# Designing a minibinder for NADH-quinone oxidoreductase subunit C

The target is NADH-quinone oxidoreductase subunit C from Candidatus Fraserbacteria, or possibly one domain of it. The site spans helix, strand and loop, mixing aromatic and aliphatic side chains with acidic ones.

Target sequence: MGNAEHIQQAITRIRERYPEAIISEETIKSGQAMLVVKKEALLHVLSLAKEELRFNVLYDLTAADHLEKEPYFHVIYLLHSHEQLVKLFIKVKVDRENPLLPSATRLWPMANWFEREVYDFYGIRFEGHPNLKRILLPDEWIGYPLRKDYPLTEEPVQFKGIMADKLPSEVIPKQHE

Starting binder, 76 residues: MKELKKLSKESFEIIFEKVEKDMDPSILGFVKRQLSFIKDHPEGVSEKGLDNMLEMAKDYYPPDYEIFKEILKILK

In silico complex, binder last:
């Protein structure tokens, strides 16, 4: 069975089980499919994809800030079927004022790592995550550096705001009200 | 607490090459994003941040744990 045929079967099965879950279908580079799904249906779609459609691997989970286009973060789940050698992209848009999604850690243990990365860089929270904490940035760091509205000069101002007698890594980033 | 070294572009190229060669393909996207962040924002990253990565590798990617340890040596 070809890649496109398997993906079309998956889309059909999702539409049959959850008729209103898919907002749109997009074709990305190299012809692969991306399904934009409603936030409220996300875990249902992911669970169906893993448990019934044989997308047993969460290959990646990333986010993007599209502030210049719309007030949403885009969160992308890259699913993989080792058995069928196909990939399926699931995208959900989340409101940047209250960015909250359900955690996928019940479905894939590796989601733990990916969700903490997204939280660390973007401040998107994952309900049900067992230990949602920053990875690279200190716990006390203020702000989310991969957001498009993160101040570009924040680092120099925050380092200089406490005088030269402190180490740069001990400086807490400037707080925004 | 120790600050991370600010490494040259050449040193990061060596680290990226090692990651691509030695690590499991399934984690490469994640690891490359973390390394790119460290390269661009070294003052925001501490040894604690690298220890967090090491701890998670122990639990989820045991074969890659030693590679993380080698990267930590280079960054410290």
């Amino acid at each position: 069975m070809g890649n496109a045929e398997h993906i079309q079967q998956a889309i059909t099965r999702i539409r049959e089980r959850y008729p209103e879950a898919i907002i749109s279908e997009e074709t990305i580079k190299s012809g692969q499919a991306m399904l934009v799904v409603k936030k409220e249906a996300l875990l249902h779609v992911l669970s169906l994809a893993k448990e019934e459609l044989r997308f047993n691997v969460l290959y990646d989970l990333t986010a993007a800030d599209h502030l210049e286009k719309e007030p949403y973060f885009h969160v992308i789940y890259l699913l993989h079927s080792h058995e069928q050698l196909v990939k399926l992209f699931i995208k959900v848009k989340v409101d940047r004022e209250n960015p909250l999604l359900p955690s996928a850690t019940r479905l894939w243990p590796m989601a733990n790592w990916f969700e903490r990365e997204v939280y660390d860089f973007y401040g998107i929270r994952f309900e049900g995550h067992p230990n949602l904490k920053r990875i690279l940035l200190p716990d006390e760091w203020i702000g989310y550096p991969l957001r498009k509205d993160y101040p570009l000069t924040e680092e120099p101002v925050q380092f200089k705001g406490i005088m030269a007698d402190k180490l740069p890594s001990e400086v807490i980033p400037k707080q925004h009200e | 607490m120790k600050e991370l070294k600010k490494l040259s572009k050449e040193s990061f190229e060596i680290i990226f090459e090692k990651v691509e060669k030695d690590m499991d393909p399934s984690i490469l996207g994640f690891v490359k994003r973390q390394l790119s962040f460290i390269k661009d924002h070294p003052e925001g990253v501490s040894e604690k941040g690298l220890d967090n990565m090491l701890e998670m590798a122990k639990d989820y990617y045991p074969p890659d744990y030693e590679i993380f340890k080698e990267i930590l040596k280079i960054l410290k």

All structures and binding effects here are computed predictions, and none has been measured. Each mutant alters the binder and is compared with the reference, the best design so far.

## 1. A57->V, Y61->V

Problem: Would A57->V with Y61->V hurt the binder's grip?

Solution: No, a large improvement is predicted, and this mutant becomes the reference. A57, in helix 3, grazed target W113, and loop residue Y61 lay against target M110. Neither valine holds a steady contact, but binder E55 now packs on W113 and D59 hydrogen-bonds to it. The benefit may be indirect, through how helix 3 settles.

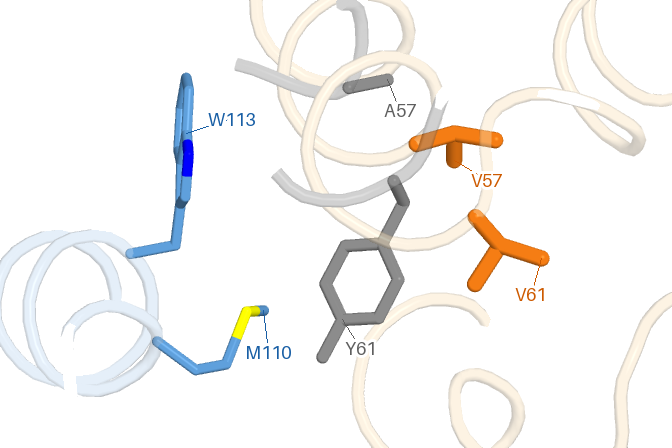
Y61->V and A57->V near target M110 and W113, with old side chains gray, new ones orange and target residues blue. Here and below, any dashes link polar atoms that lie close in one sampled model; the description keeps to bonds found in a majority of the models.

## 2. Q34->S, M53->D

Problem: Q34->S with M53->D: keep or toss?

Solution: Toss; predicted binding worsens sharply, with no reliable placement. Q34, in helix 2, hydrogen-bonded to target E117, and both it and M53, in helix 3, touched target L136. Serine may fall short, while aspartate brings charge to a greasy surface.

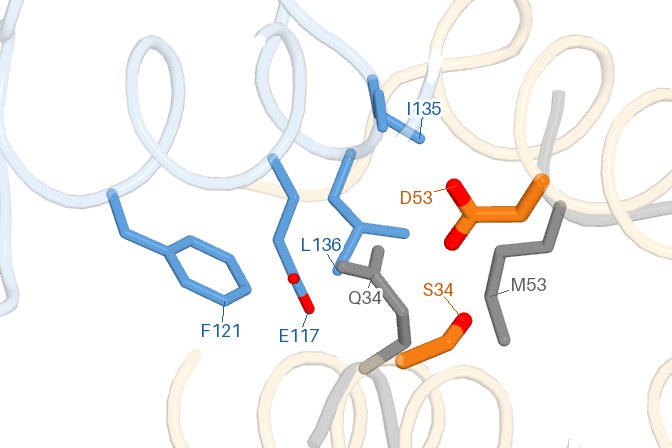
Q34->S and M53->D laid onto the reference pose, near target E117 and L136.

## 3. F30->I, Q34->N

Problem: Are F30->I and Q34->N worth making?

Solution: Not for binding; little change is expected, so the reference stays. In helix 2, isoleucine retains F30's packing on target F114 and E117, trading I135 for W113. Asparagine preserves the hydrogen bond to E117 and contact with L136, apparently doing glutamine's job. Binder K48 gains a salt bridge with target D139.

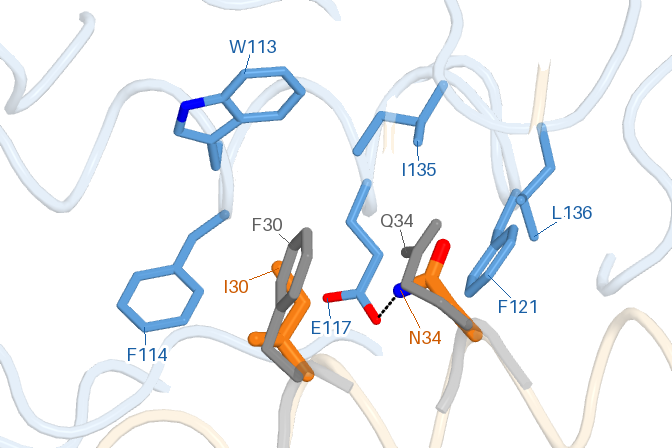
F30->I and Q34->N beside target W113, F114, E117 and L136.

## 4. F30->L, G49->R

Problem: What do F30->L and G49->R do to binding?

Solution: They severely impair predicted binding, leaving the pose uncertain. Leucine removes a ring that lay against target F114, E117 and I135. G49, in helix 3, skimmed target I135 and L136, where arginine may not fit.

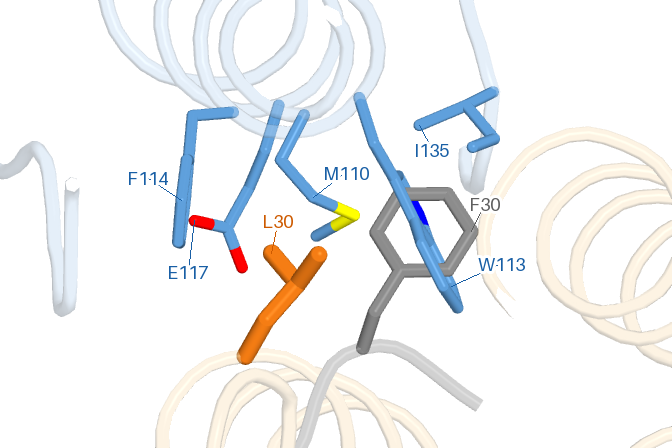
F30->L near target F114, E117 and I135.

## 5. Q34->R, F37->Y, M53->F

Problem: Do Q34->R, F37->Y and M53->F make the binder bind better?

Solution: No, it is predicted to bind far worse, without a dependable pose. F37, in helix 2, nestled among target F121, L136, L137, P145 and L146, an oily pocket that may reject tyrosine's hydroxyl. The bulkier residues at 34 and 53 could also crowd L136.

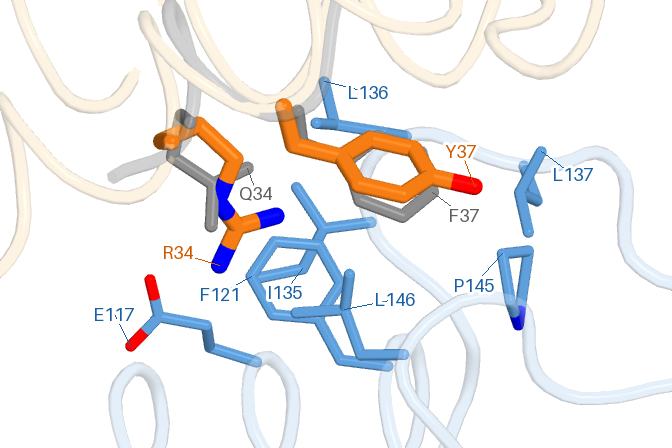
F37->Y and Q34->R laid onto the reference pose, near target E117, F121 and L136.

## 6. N52->Y, M53->L

Problem: Do N52->Y and M53->L weaken or strengthen the grip?

Solution: They weaken it greatly in the model, which finds no convincing arrangement. N52, in helix 3, hydrogen-bonded to the backbone of target I135, a bond tyrosine is unlikely to reproduce. Branched leucine may also fit target L136 less well than flexible methionine.

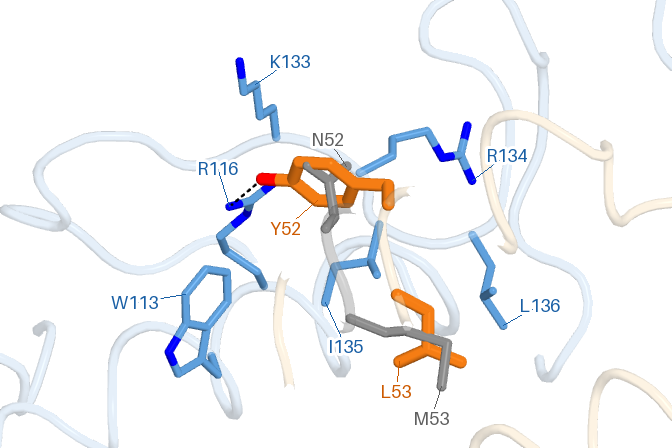
N52->Y and M53->L near target I135 and L136.

## 7. F30->H, V45->W, M56->I

Problem: Would F30->H, V45->W and M56->I hurt the grip?

Solution: Yes, a steep decline is predicted. Histidine hydrogen-bonds to target W113 and E117, but tryptophan only brushes target L136, where loop residue V45 packed. Isoleucine, in helix 3, keeps W113 and swaps target M110 for I135. The binder shifts and Q34 loses its bond to E117, so the new hydrogen bonds apparently cannot offset the disturbed fit.

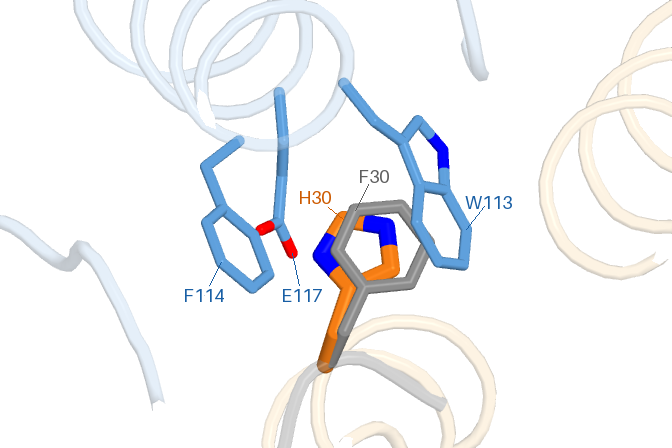
F30->H near target W113, F114 and E117, with the old binder laid onto the new pose.

## 8. F30->L, E55->R

Problem: F30->L with E55->R: keep or toss?

Solution: Toss; predicted binding worsens. Leucine touches target W113 and F114 but gives up E117 and I135. Arginine, in helix 3, still packs on W113, while binder D59 loses its hydrogen bond there. The pose survives, hinting that G49->R contributed to mutant 4's larger loss.

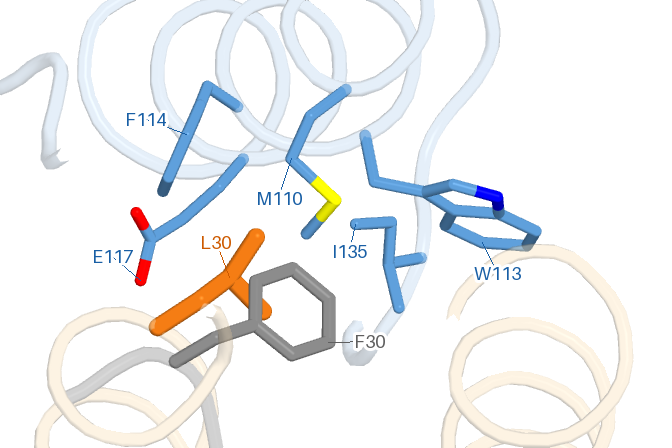
F30->L beside target W113, F114, E117 and I135.

## 9. F30->P, Q34->E, G44->M

Problem: Are F30->P, Q34->E and G44->M worth making?

Solution: Probably, yes. A gain is predicted, and this mutant becomes the reference. Proline packs on target W113 and F114. Glutamate hydrogen-bonds to W113 instead of E117, despite sitting near that like charge. Loop residue G44 only skimmed the target, whereas methionine reaches its W141, P145 and Y150.

Binder I27 and V31 also meet W113 as E55 and D59 leave it, and K48 pairs with target D139. Broader nonpolar packing may explain the gain, though no mutation is isolated.

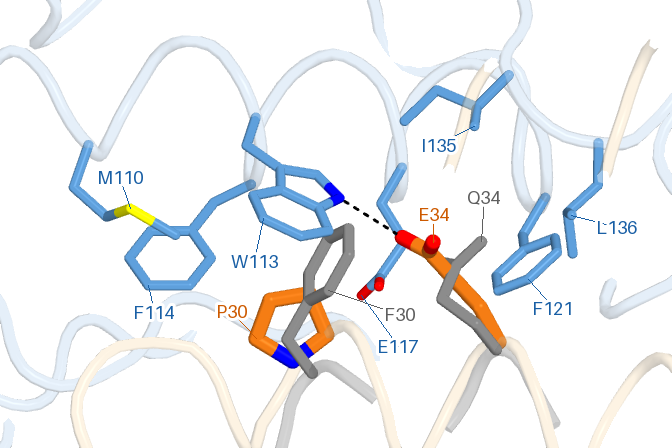
Q34->E and F30->P beside target W113, F114, E117 and L136.

## 10. P30->N, R33->L, F37->M

Problem: What do P30->N, R33->L and F37->M do to binding?

Solution: They badly impair predicted binding, and no trustworthy pose emerges. R33, in helix 2, formed salt bridges with target D60 and E117, which leucine cannot make. Asparagine also puts a polar group by target W113 and F114, and methionine replaces the ring in the oily pocket.

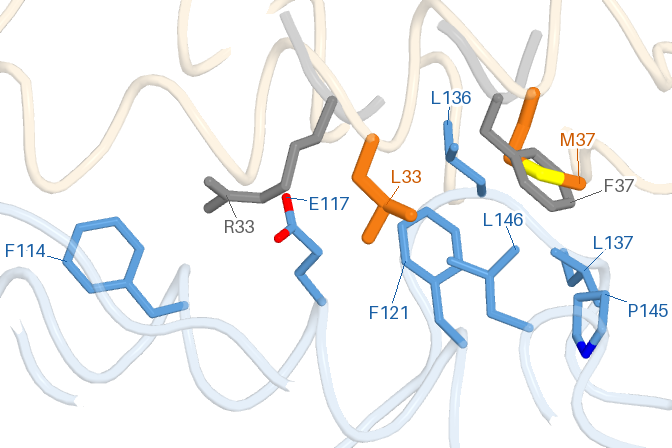
R33->L and F37->M laid onto the reference pose, near target E117, F121 and L136.

## 11. F37->L, S46->Y, G49->W

Problem: Do F37->L, S46->Y and G49->W improve binding?

Solution: No, predicted binding drops heavily and the docking becomes doubtful. Leucine may underfill F37's pocket. Loop residue S46 and G49 both lay just beside target L136, possibly without room for large rings.

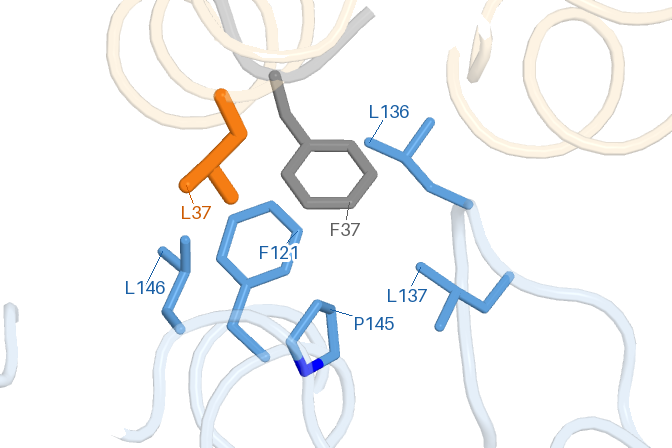
F37->L laid onto the reference pose, among target F121, L136, L137, P145 and L146.

## 12. G29->N, F37->M, M44->R

Problem: Do G29->N, F37->M and M44->R weaken or strengthen the grip?

Solution: Neither; the modelled grip is essentially unchanged, and the reference stays. G29, in helix 2, had no steady contact, while asparagine hydrogen-bonds to target D60 and the backbone of target Y59. Methionine keeps F37's partners except L137, and arginine keeps M44's except Y150. Gains and losses may cancel, and F37->M alone seems unlikely to explain mutant 10.

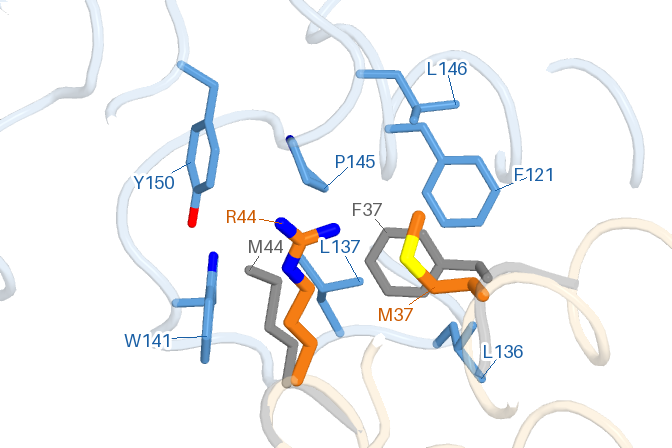
M44->R and F37->M near target F121, L136, W141, P145 and Y150.

## 13. M1->Y, S26->I, E34->I

Problem: Would M1->Y, S26->I and E34->I hurt the grip?

Solution: Yes, it is predicted to weaken greatly. Tyrosine loses M1's contact with target P138. Loop residue S26 grazed target M110, while its replacement packs on target Y59. I34 touches only target E117, giving up L136 and the hydrogen bond to W113. The binder shifts and its I27 and V31 leave W113, suggesting that a polar residue at 34 helps seat it.

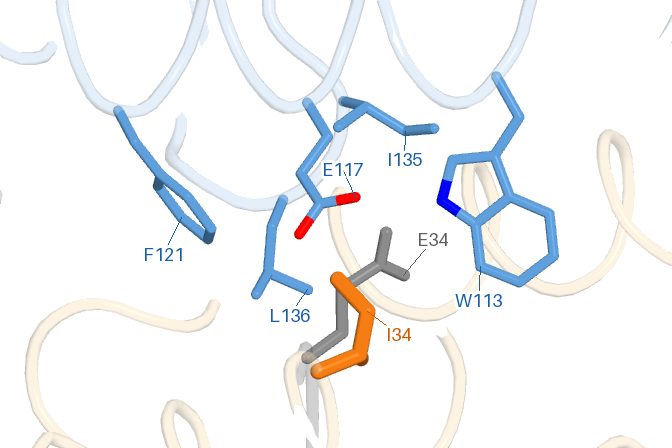
E34->I near target W113, E117 and L136.

## 14. P30->F, R33->I, E34->N

Problem: P30->F, R33->I and E34->N: keep or toss?

Solution: Toss; computed binding is far worse, and the pose moves. Phenylalanine adds contacts with target E117 and I135, and asparagine hydrogen-bonds to E117 instead of W113. Isoleucine forfeits both of R33's salt bridges. Since F30 and N34 were each tolerated earlier, losing arginine is the likeliest cause.

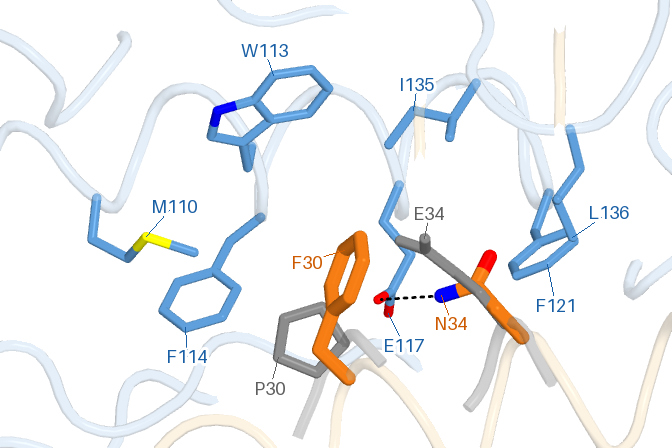
E34->N and P30->F beside target W113, F114, E117 and I135.

## 15. R33->Q, K48->Y

Problem: Are R33->Q and K48->Y worth making?

Solution: Probably not; binding is predicted to plunge, with no credible pose. Both remove positive charges: R33 paired with target D60 and E117, and K48, in helix 3, with target D139. Neutral polar groups appear to be poor substitutes.

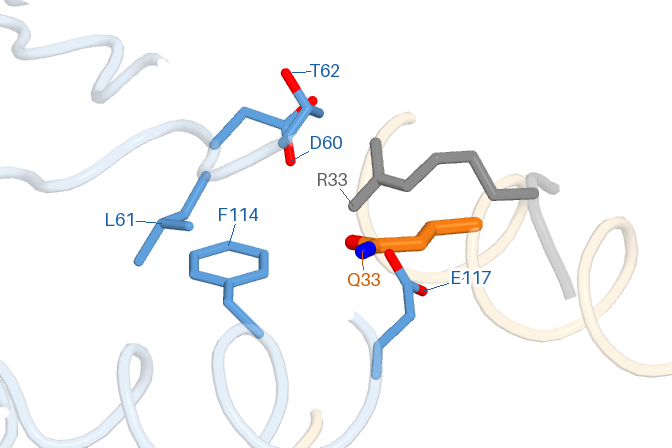
R33->Q laid onto the reference pose, near target D60, T62 and E117.

## 16. G29->E, P30->R, E43->F

Problem: What do G29->E, P30->R and E43->F do to binding?

Solution: They impair predicted binding. Glutamate, like glycine, finds no steady partner, and arginine keeps proline's contacts with target W113 and F114. Phenylalanine, in the loop where E43 had no lasting contact, only grazes target W141. Binder R33 loses its packing on target E117, but the contacts offer no clear explanation.

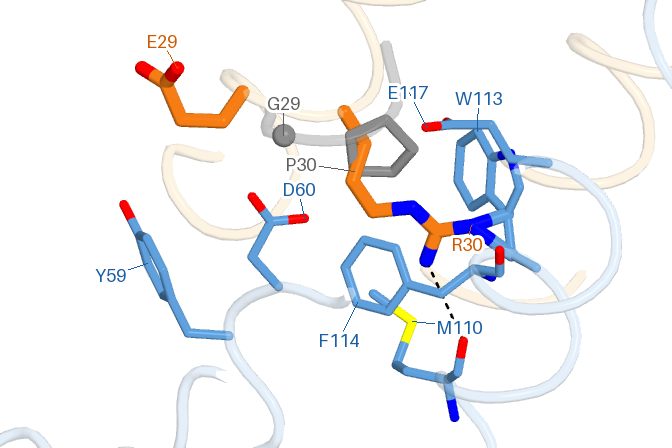
P30->R and G29->E near target D60, W113, F114 and E117.

## What the target wants

The best design is mutant 9, carrying F30->P, Q34->E, G44->M, A57->V and Y61->V. Its interface is modelled with confidence, and it is predicted to bind far better than the start.

Final sequence: MKELKKLSKESFEIIFEKVEKDMDPSILGPVKRELSFIKDHPEMVSEKGLDNMLEMVKDYVPPDYEIFKEILKILK

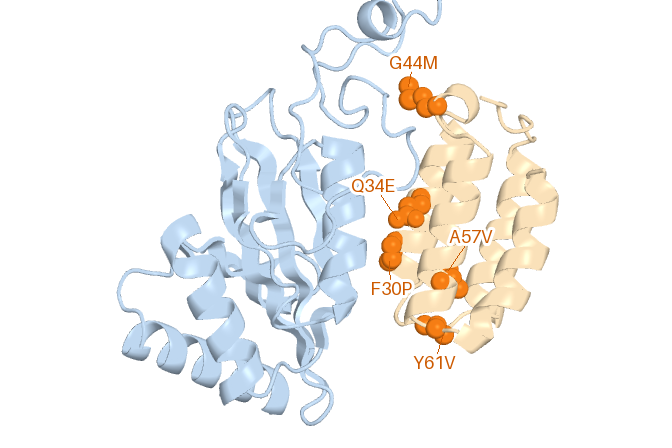
The final complex, with the target pale blue, the binder pale orange and side chains that differ from the start as orange spheres.

Because mutations always came in groups, individual preferences are inferences. The predictions favor arginine at binder position 33, facing target D60 and E117, and a hydrogen-bonding glutamate, glutamine or asparagine at 34. Position 37 suits phenylalanine, or perhaps methionine, in the pocket by target F121 and L136, while a long side chain at 44 reaches target W141 and P145.

They also favor nonpolar packing around target W113 from binder I27, P30, V31, M56, V57 and Y60, and on target L136 from binder I38, V45 and M53. Binder N52 supplies a hydrogen bond to the backbone of target I135, and K48 a salt bridge to target D139.

The changes to avoid, on these predictions, are removing the charge at 33, replacing N52 or M53, and adding bulk at 45, 46 or 49 beside target L136.